The target was a GyrI-like small molecule binding domain-containing protein from Bacilli.

Target sequence (residues cited without a prefix): MIRKYLKRIFIRDYDPFAIKLGYQKWKEAKENTFAIFYSERDAWWFATELPDNKWAVWNDEGQMPHPFTVFSTWGEAIGYLREVFEQEGFPEQNWKPEGYNEGEDVFLKRPDKKMCEEVRLFVMERSFE

Starting antibody Fv (heavy chain H: and light chain L:, each numbered sequentially): VH: DVQLQESGPSLVKPSQTLSLTCSVTGDSITSRGWSWIRKFPGNRLEYMGYVNHYGIAYYNPSLKSRISITRDTSKNQYYLDLNSVTTEDTATYYCANGSGNYWGQGTLVTVSA VL: DIVLTQSPATLSVTPGNSVSLSCRASQSVKQFLHWYQQKSHESPRLLIKYAKIRASGIPSRFSGSGSGTDFTLSINSVETEDFGMYFCQQRNLNTSTFGGGTKLEIK

The predicted pose of the binder on its target:
């Protein structure tokens, strides 16, 4: 009962963010969102493919709607995320791009949506916070 | 909760080496990068340098000939050594994490004969 | 060397009014620009990271904008606890610099 209520609230709370990204609902935006690395206090940095095939980069710290930066290509988005990661000084184990098989080079190809089940669960659970 | 605390002398004579310790609690020193920053009289901030999670240091070019930042992972501490100080090195010295989320309280170091 | 020029050096404001603080970089720093507040006898406090992302616990009256060389910190409806020094910082992979600061004071 309470989990169903919280799930509905969190899904609706993210719709304004999804609209800013160019989607109609968070469900659509979420399916195009990839977790890339985590930072302090289990906050994550994400890349979301936009309907115009550009990429929004954002961090889930703070309250919705999250600020984001738009890049024209995956290469630009992931390069920016790598630079952020290195400036933060986190150990490599925090670098966990979704949508790739082990050993794949995230800088050479975009992520695969079919491999992103964890993003949906992670974002829904963090929306409770 | 991550906390940082500077310690060391409050008075150093010209030409000596200023040595400070930052003690870190609530996080492992190998989990991220750590920096030293100082504030001069007149409210000017200067980034002095940074040691990354591997222990590799990067320094402000204006200080590179005089500065050393090192760490001791067994004590969960990192250190600042600034050689050949002058009165122009009088400042409040801060340790901070690389992101700037966590800062020590700062320690005033006066360089005076 | 990347130089950050903050203006104005001092900004006098009546509480309840809104203000904007400027930071200009001598060359592009992309989005790698951060804002700090420092009150008397306190350590710096991170307000805004990566040009526009509010740090945890920072009130929504603070916001950041800009990219490349021109950046703005905006404070909507200034409160008495907001008076103090404000600094911008750029970081790249190996170095960092701070701006000279803006003092926000009561008019």
């Amino acid at each position: 009962m309470i989990r169903k209520y919280l799930k509905r609230i969190f899904i609706r709370d993210y719709d304004p963010f999804a609209i800013k990204l160019g989607y109609q609902k968070w469900k659509e935006a979420k399916e195009n969102t990839f977790a890339i690395f985590y930072s302090e206090r289990d906050a994550w940095w994400f890349a979301t493919e936009l309907p115009d095939n550009k990429w929004a980069v954002w961090n889930d710290e703070g309250q919705m709607p999250h600020p984001f930066t738009v890049f024209s290509t995956w290469g630009e988005a992931i390069g920016y995320l790598r630079e952020v990661f290195e400036q933060e000084g986190f150990p490599e184990q925090n670098w966990k791009p979704e949508g790739y098989n082990e050993g794949e080079d995230v800088f050479l190809k975009r992520p695969d949506k079919k491999m992103c089940e964890e993003v949906r669960l992670f974002v829904m659970e963090r929306s409770f916070e | 909760d991550v906390q940082l605390q500077e310690s060391g002398p409050s008075l150093v004579k010209p030409s000596q080496t200023l040595s400070l310790t930052c003690s870190v609690t609530g996080d492992s020193i190998t989990s991220r990068g750590w920096s030293w920053i100082r504030k001069f009289p007149g409210n000017r901030l200067e980034y002095m340098g940074y040691v990354n999670h591997y222990g590799i240091a990067y320094y402000n070019p204006s200080l590179k000939s005089r500065i050393s930042i090192t760490r001791d992972t067994s004590k969960n501490q990192y250190y600042l050594d600034l050689n050949s100080v002058t009165t122009e090195d009088t400042a409040t010295y801060y340790c901070a994490n690389g992101s700037g989320n966590y800062w020590g309280q700062g320690t005033l170091v006066t360089v005076s004969a | 060397d990347i130089v950050l020029t903050q203006s104005p050096a001092t900004l006098s404001v009546t509480p309840g009014n809104s203000v904007s603080l400027s930071c200009r970089a001598s060359q592009s720093v992309k989005q790698f620009l951060h804002w700090y507040q420092q009150k008397s006898h306190e350590s710096p406090r991170l307000l805004i990271k990566y040009a526009k992302i509010r740090a945890s616990g920072i009130p929504s009256r603070f916001s950041g904008s800009g990219s490349g060389t021109d950046f703005t910190l905006s404070i909507n409806s200034v409160e008495t606890e907001d008076f103090g020094m404000y600094f911008c910082q750029q970081r790249n992979l190996n170095t960092s610099t701070f701006g000279g600061g803006t003092k926000l004071e009561i008019k």

All structures and outcomes here were computed predictions, not laboratory measurements.

The first variant combined H:His53Ile with H:Asn97Lys and was predicted to be severely damaging. In the starting design, H:His53 in CDR-H2 hydrogen-bonded to the target backbone at Gly89 and Phe90 and lay against Phe90 and Pro91, while H:Asn97 in CDR-H3 only grazed Glu40. The variant could not be placed reliably on the target, so there were no new contacts to explain the loss.

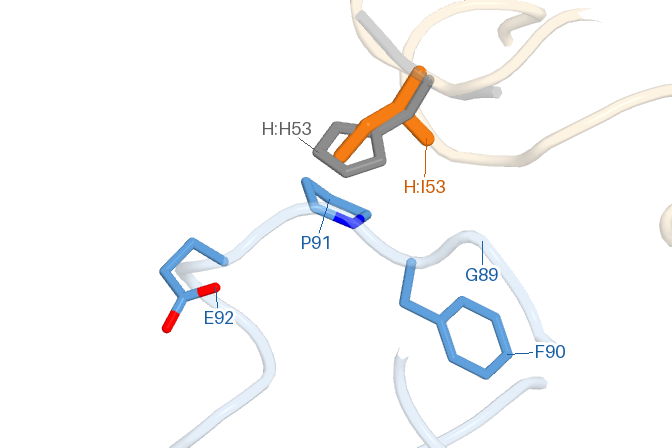
H:His53Ile overlaid on the earlier design's pose near Gly89, Phe90 and Pro91, with the old side chain gray, the new one orange and target residues blue. Each close-up shows one of several predicted models, with close polar atoms joined by dashes; the discussion ignores those that don't recur across predictions.

H:Arg32Gly, L:Gln31Leu and L:Ala55Val together gave a predicted gain and became the running best. In CDR-H1, glycine gave up the arginine's salt bridge to Glu40 and its packing against Phe90, while H:Ser99 picked up a hydrogen bond to Glu40. In CDR-L1, leucine kept the glutamine's contact with Tyr80 and also reached Thr69, suggesting that this patch suited a nonpolar side chain. L:Val55 in CDR-L2 remained at the fringe.

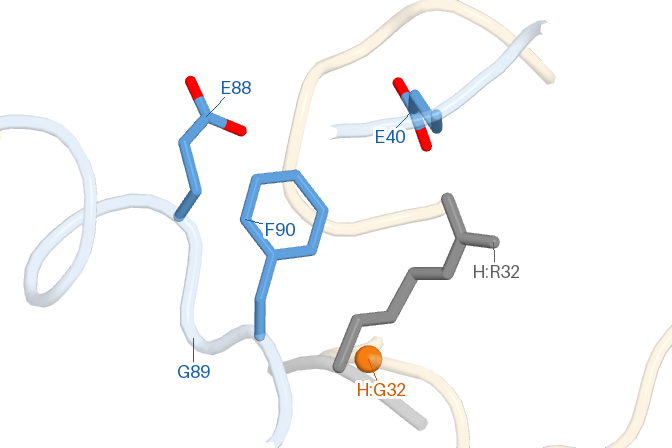
H:Arg32Gly, with target residues Glu40, Gly89 and Phe90.

The next variant carried H:His53Val, H:Ser99Arg and L:Val55Asp, for a large predicted loss. H:Arg99 in CDR-H3 replaced a hydrogen bond to Glu40 with salt bridges to Glu40, Glu61 and Glu88. However, H:Val53 could not make the histidine's hydrogen bond to Gly89, and H:Asn97 and H:Asn101 lost theirs to Glu40. L:Asp55 also sat close to Glu61, and H:Asp27 to Glu40. Repulsion and broken bonds may have outweighed the new charge pairs.

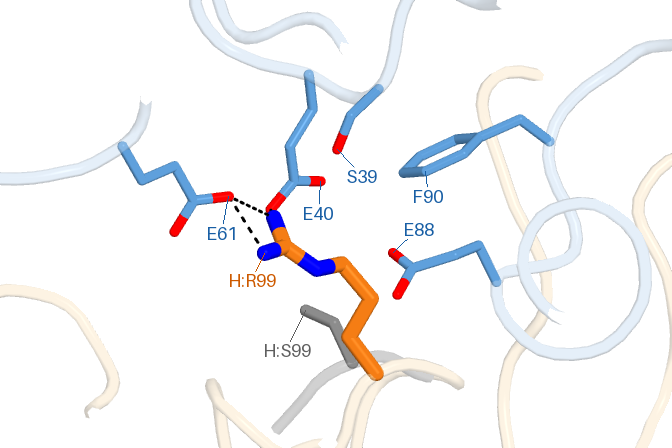
H:Ser99Arg, with target residues Glu40, Glu61, Glu88 and Phe90.

L:Val55Gln and L:Ser56Tyr, neighbors in CDR-L2, were predicted to be highly damaging as a pair. The serine had rested against Glu61 and hydrogen-bonded to it through its own backbone. Tyrosine lay against Gly62 instead, the glutamine made only glancing contact, and H:Asn101 lost its bond to Glu40. The bulkier side chains may have shifted the loop, which is how an edit can break even a backbone bond.

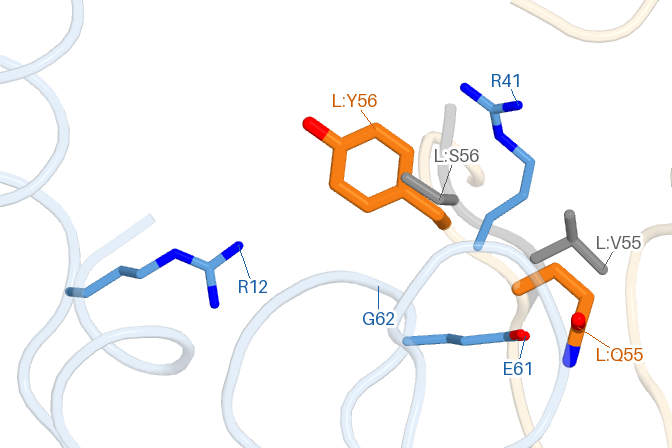
L:Ser56Tyr and L:Val55Gln, with target residues Arg41, Glu61 and Gly62.

In CDR-H3, H:Asn101Lys with H:Tyr102Met was predicted to be tolerated, leaving the running best unchanged. Lysine traded the asparagine's hydrogen bond to Glu40 for a salt bridge to Glu61. Methionine found no lasting partner where the tyrosine had leaned on Arg41. What was gained and what was surrendered may have roughly cancelled.

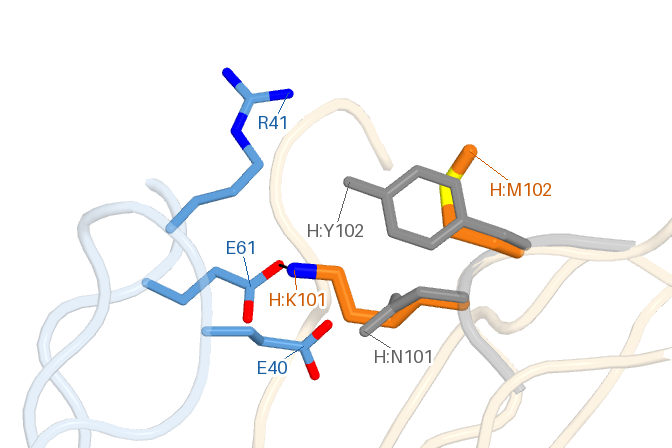
H:Asn101Lys and H:Tyr102Met, with target residues Glu40, Arg41 and Glu61.

Pairing H:Asn101Arg with L:Lys52Asn was predicted to be advantageous, and both edits entered the running best. Where asparagine had hydrogen-bonded to Glu40, arginine formed salt bridges to Glu40 and Glu61, despite the nearby positive charge of Arg41. Its broad guanidinium group plausibly suited these acids better than lysine, which had bridged only to Glu61. In CDR-L2, L:Asn52 stayed against Pro67 but lacked the earlier bond to the Phe68 backbone. Neither edit was tested alone.

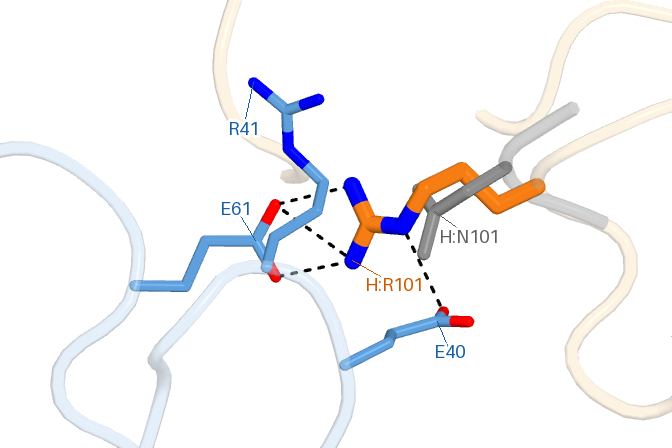
H:Asn101Arg, with target residues Glu40, Arg41 and Glu61.

H:Gly32Arg and L:Leu31Gln restored two starting residues and produced a predicted loss. The arginine recovered its salt bridge to Glu40, but H:Asn97 lost its hydrogen bond to the same acid. Glutamine touched Thr69 and Tyr80 just as leucine had, although its polar amide may have suited them less. Because L:Val55 stayed in place, the result suggested that H:Gly32, L:Leu31 or both had contributed to the earlier gain.

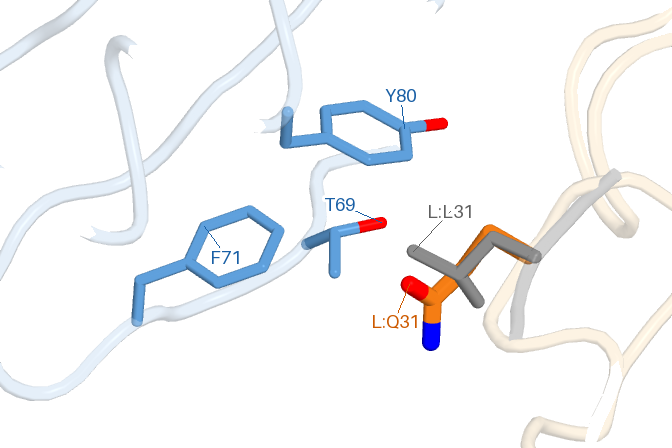
L:Leu31Gln, with target residues Thr69, Phe71 and Tyr80.

A variant with H:Gly33Arg and L:Arg91Ser brought a predicted gain and took over as the running best. In CDR-H1, where glycine had hardly reached the target, arginine lay along Gln87 and hydrogen-bonded to its backbone. In CDR-L3, serine gave up a salt bridge to Glu88, kept its backbone bond to Gln87 and added a side-chain bond to that residue. H:Gly32 also formed a backbone-to-backbone bond with Gly89 as H:His53 lost its own bond there, and L:Leu31 reached Phe71. Holding Gln87 from both chains may have helped, though so much shifted that the cause was uncertain.

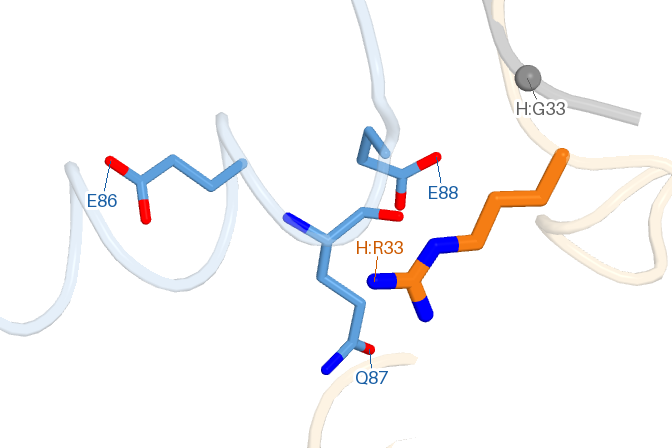
H:Gly33Arg, with target residues Glu86, Gln87 and Glu88.

H:Arg101Ser plus L:Leu31Asn led to a large predicted loss. Serine offered a hydrogen bond to Glu40 in place of salt bridges to Glu40 and Glu61. The polar L:Asn31 kept Tyr80 but let go of Thr69 and Phe71, and L:Asn52 lost the bonds it had by then formed with Phe68 and Thr69. Both charge pairing and nonpolar packing appeared to suffer.

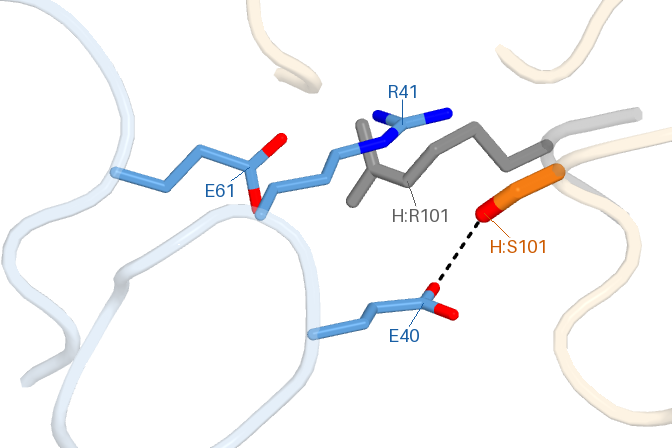
H:Arg101Ser, with target residues Glu40, Arg41 and Glu61.

The combination of H:Tyr102Ser and L:Val55Ile was predicted to be tolerated and was not carried forward. The tyrosine now only skimmed Glu40 and Arg41, so serine had little contact to lose, and isoleucine brushed Glu61 much as valine had. The framework residue L:Lys49 switched its salt bridge from Glu61 to Glu88. Both edited positions looked peripheral.

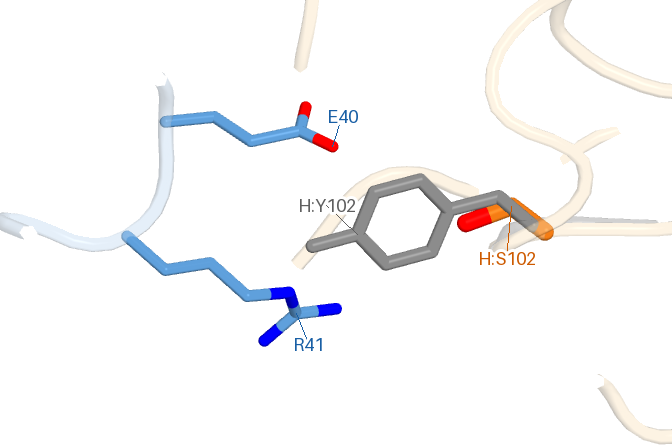
H:Tyr102Ser, with target residues Glu40 and Arg41.

With H:Ser31Phe and L:Ser56Asp, the prediction was essentially unchanged, and the running best stood. Phenylalanine in CDR-H1 settled against Pro91, which serine had scarcely touched. Aspartate preserved the backbone bond to Glu61, unlike the tyrosine tried there, and added a salt bridge to Arg41. Meanwhile, H:Ser99 lost its hydrogen bond to Glu40, perhaps offsetting the additions.

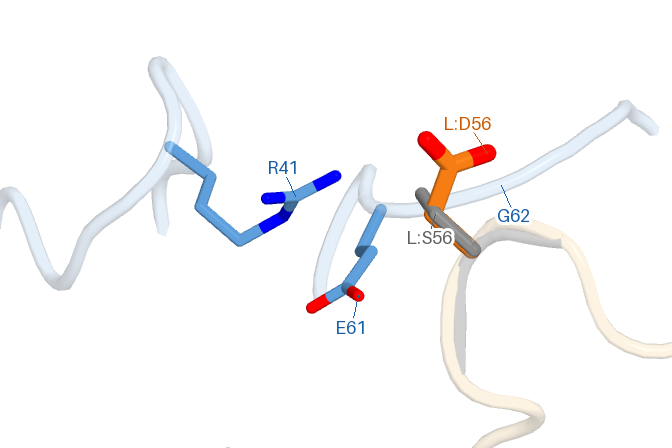
L:Ser56Asp, with target residues Arg41, Glu61 and Gly62.

Combining H:Arg33Gly, L:Phe32Tyr and L:Ile53Lys was predicted to be strongly damaging. Removing the arginine released its hold on Gln87, and the neighboring H:Gly32 bond to Gly89 disappeared too. In CDR-L1, tyrosine retained most of the phenylalanine's contacts but lost Val84. In CDR-L2, lysine gained a hydrogen bond to Thr69 but put a charged residue against Trp45, where isoleucine had offered a purely nonpolar surface. Any of these changes could have contributed.

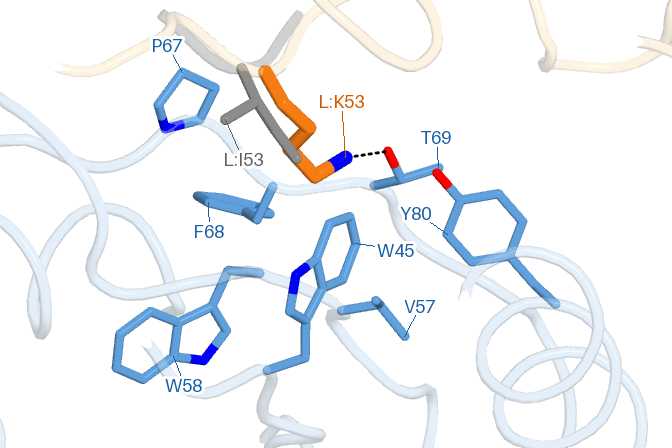
L:Ile53Lys, with target residues Trp45, Pro67 and Thr69.

Within CDR-H1, H:Gly32Ala and H:Arg33Tyr resulted in a predicted loss. Alanine lacked the glycine's backbone bond to Gly89, possibly because that bond needed a loop shape that the new pair disfavored. Tyrosine hydrogen-bonded to the Glu86 backbone and rested on Gly89, but it did not reproduce the arginine's contacts with Gln87.

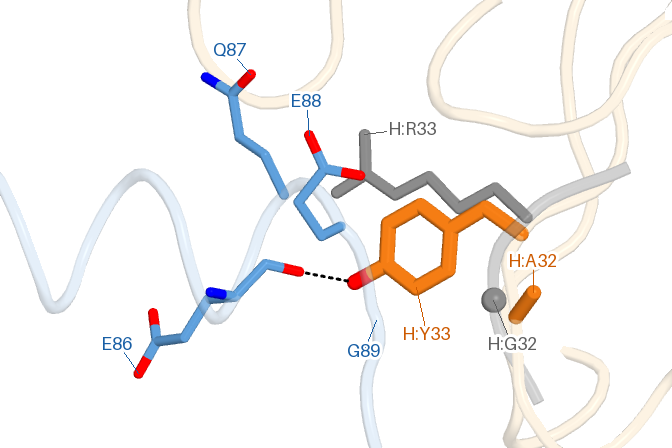
H:Arg33Tyr and H:Gly32Ala, with target residues Glu86, Gln87 and Gly89.

H:Asn97His together with L:Asn52Ser was predicted to be damaging. Histidine, like the asparagine before it, made only faint contact with Glu40. The clearer change was in the light chain, where L:Asn52 had packed against Pro67 and hydrogen-bonded to Thr69 and the Phe68 backbone. Serine merely grazed these residues and was probably too short to substitute for the amide.

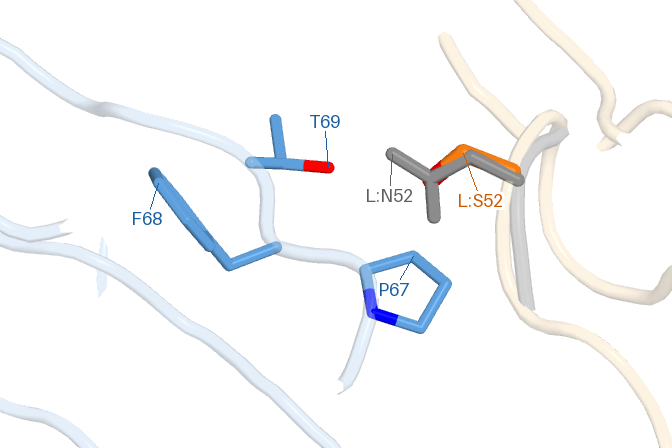
L:Asn52Ser, with target residues Pro67, Phe68 and Thr69.

A variant bearing H:Tyr102Phe, L:Phe32His and L:Ile53Lys showed a large predicted loss. H:Phe102 stayed as marginal as the tyrosine. Histidine made hydrogen bonds to Glu83 and Gln87 but gave up the phenylalanine's packing against Tyr80, Glu83 and Val84. Lysine again sat against Trp45 and bonded to Thr69, while L:Leu31 and L:Asn52 lost their hold on Thr69, and H:Arg101 lost its salt bridge to Glu40. The new polar contacts seemed a poor exchange, although the shared lysine edit was never isolated.

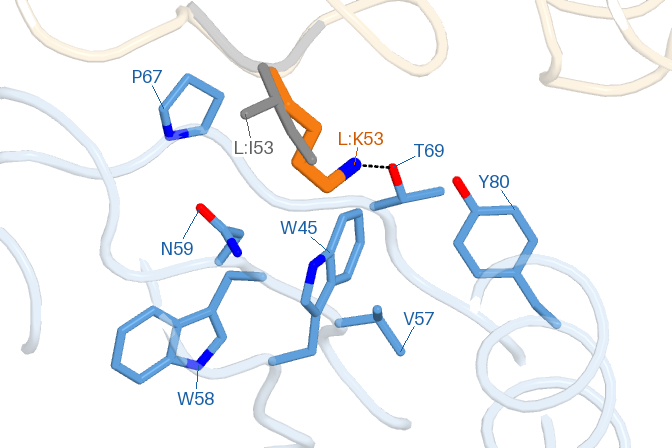
L:Ile53Lys, with target residues Trp45, Asn59 and Thr69.

The best design overall carried H:Arg32Gly, H:Gly33Arg, H:Asn101Arg, L:Gln31Leu, L:Lys52Asn, L:Ala55Val and L:Arg91Ser. It represented a large predicted gain over the start, with a confidently modelled interface.

Its sequence was: VH: DVQLQESGPSLVKPSQTLSLTCSVTGDSITSGRWSWIRKFPGNRLEYMGYVNHYGIAYYNPSLKSRISITRDTSKNQYYLDLNSVTTEDTATYYCANGSGRYWGQGTLVTVSA VL: DIVLTQSPATLSVTPGNSVSLSCRASQSVKLFLHWYQQKSHESPRLLIKYANIRVSGIPSRFSGSGSGTDFTLSINSVETEDFGMYFCQQSNLNTSTFGGGTKLEIK

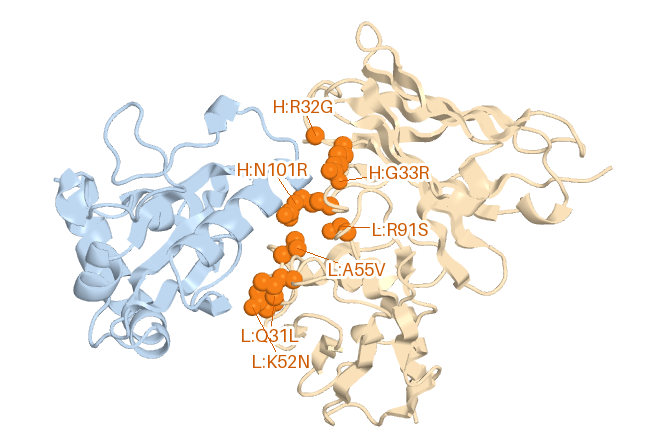
The whole final complex, with the target pale blue, the binder pale orange and side chains that differ from the start as orange spheres.

Since edits always came in groups, preferences at single positions remained inferences. The predictions favored nonpolar and aromatic light-chain residues on the target's hydrophobic surface: L:Leu31 against Phe71 and Tyr80, L:Phe32 against Tyr80 and Val84, and L:Ile53 and the unedited L:Tyr50 against Trp45. Around this core, they favored well-placed positive charges, especially H:Arg101 between Glu40 and Glu61, while the unedited L:Lys30 and L:Lys49 paired with Glu83 and Glu61, respectively. They also favored residues sized to make particular hydrogen bonds: H:Gly32 to Gly89, H:Arg33 and L:Ser91 to Gln87, H:Ser99 to Glu40, L:Asn52 to Phe68 and Thr69, and a compact residue such as L:Ser56 bonding through its backbone to Glu61.

The predictions disfavored variants that put polar or charged groups in place of L:Leu31, L:Phe32 or L:Ile53, shortened H:Arg101 or L:Asn52, or replaced H:His53 with an aliphatic residue. The same held for a polar or acidic replacement of L:Val55 and a bulky one of L:Ser56. Extra salt bridges alone did not ensure a predicted gain, and what an edit displaced seemed to matter as much as what it added.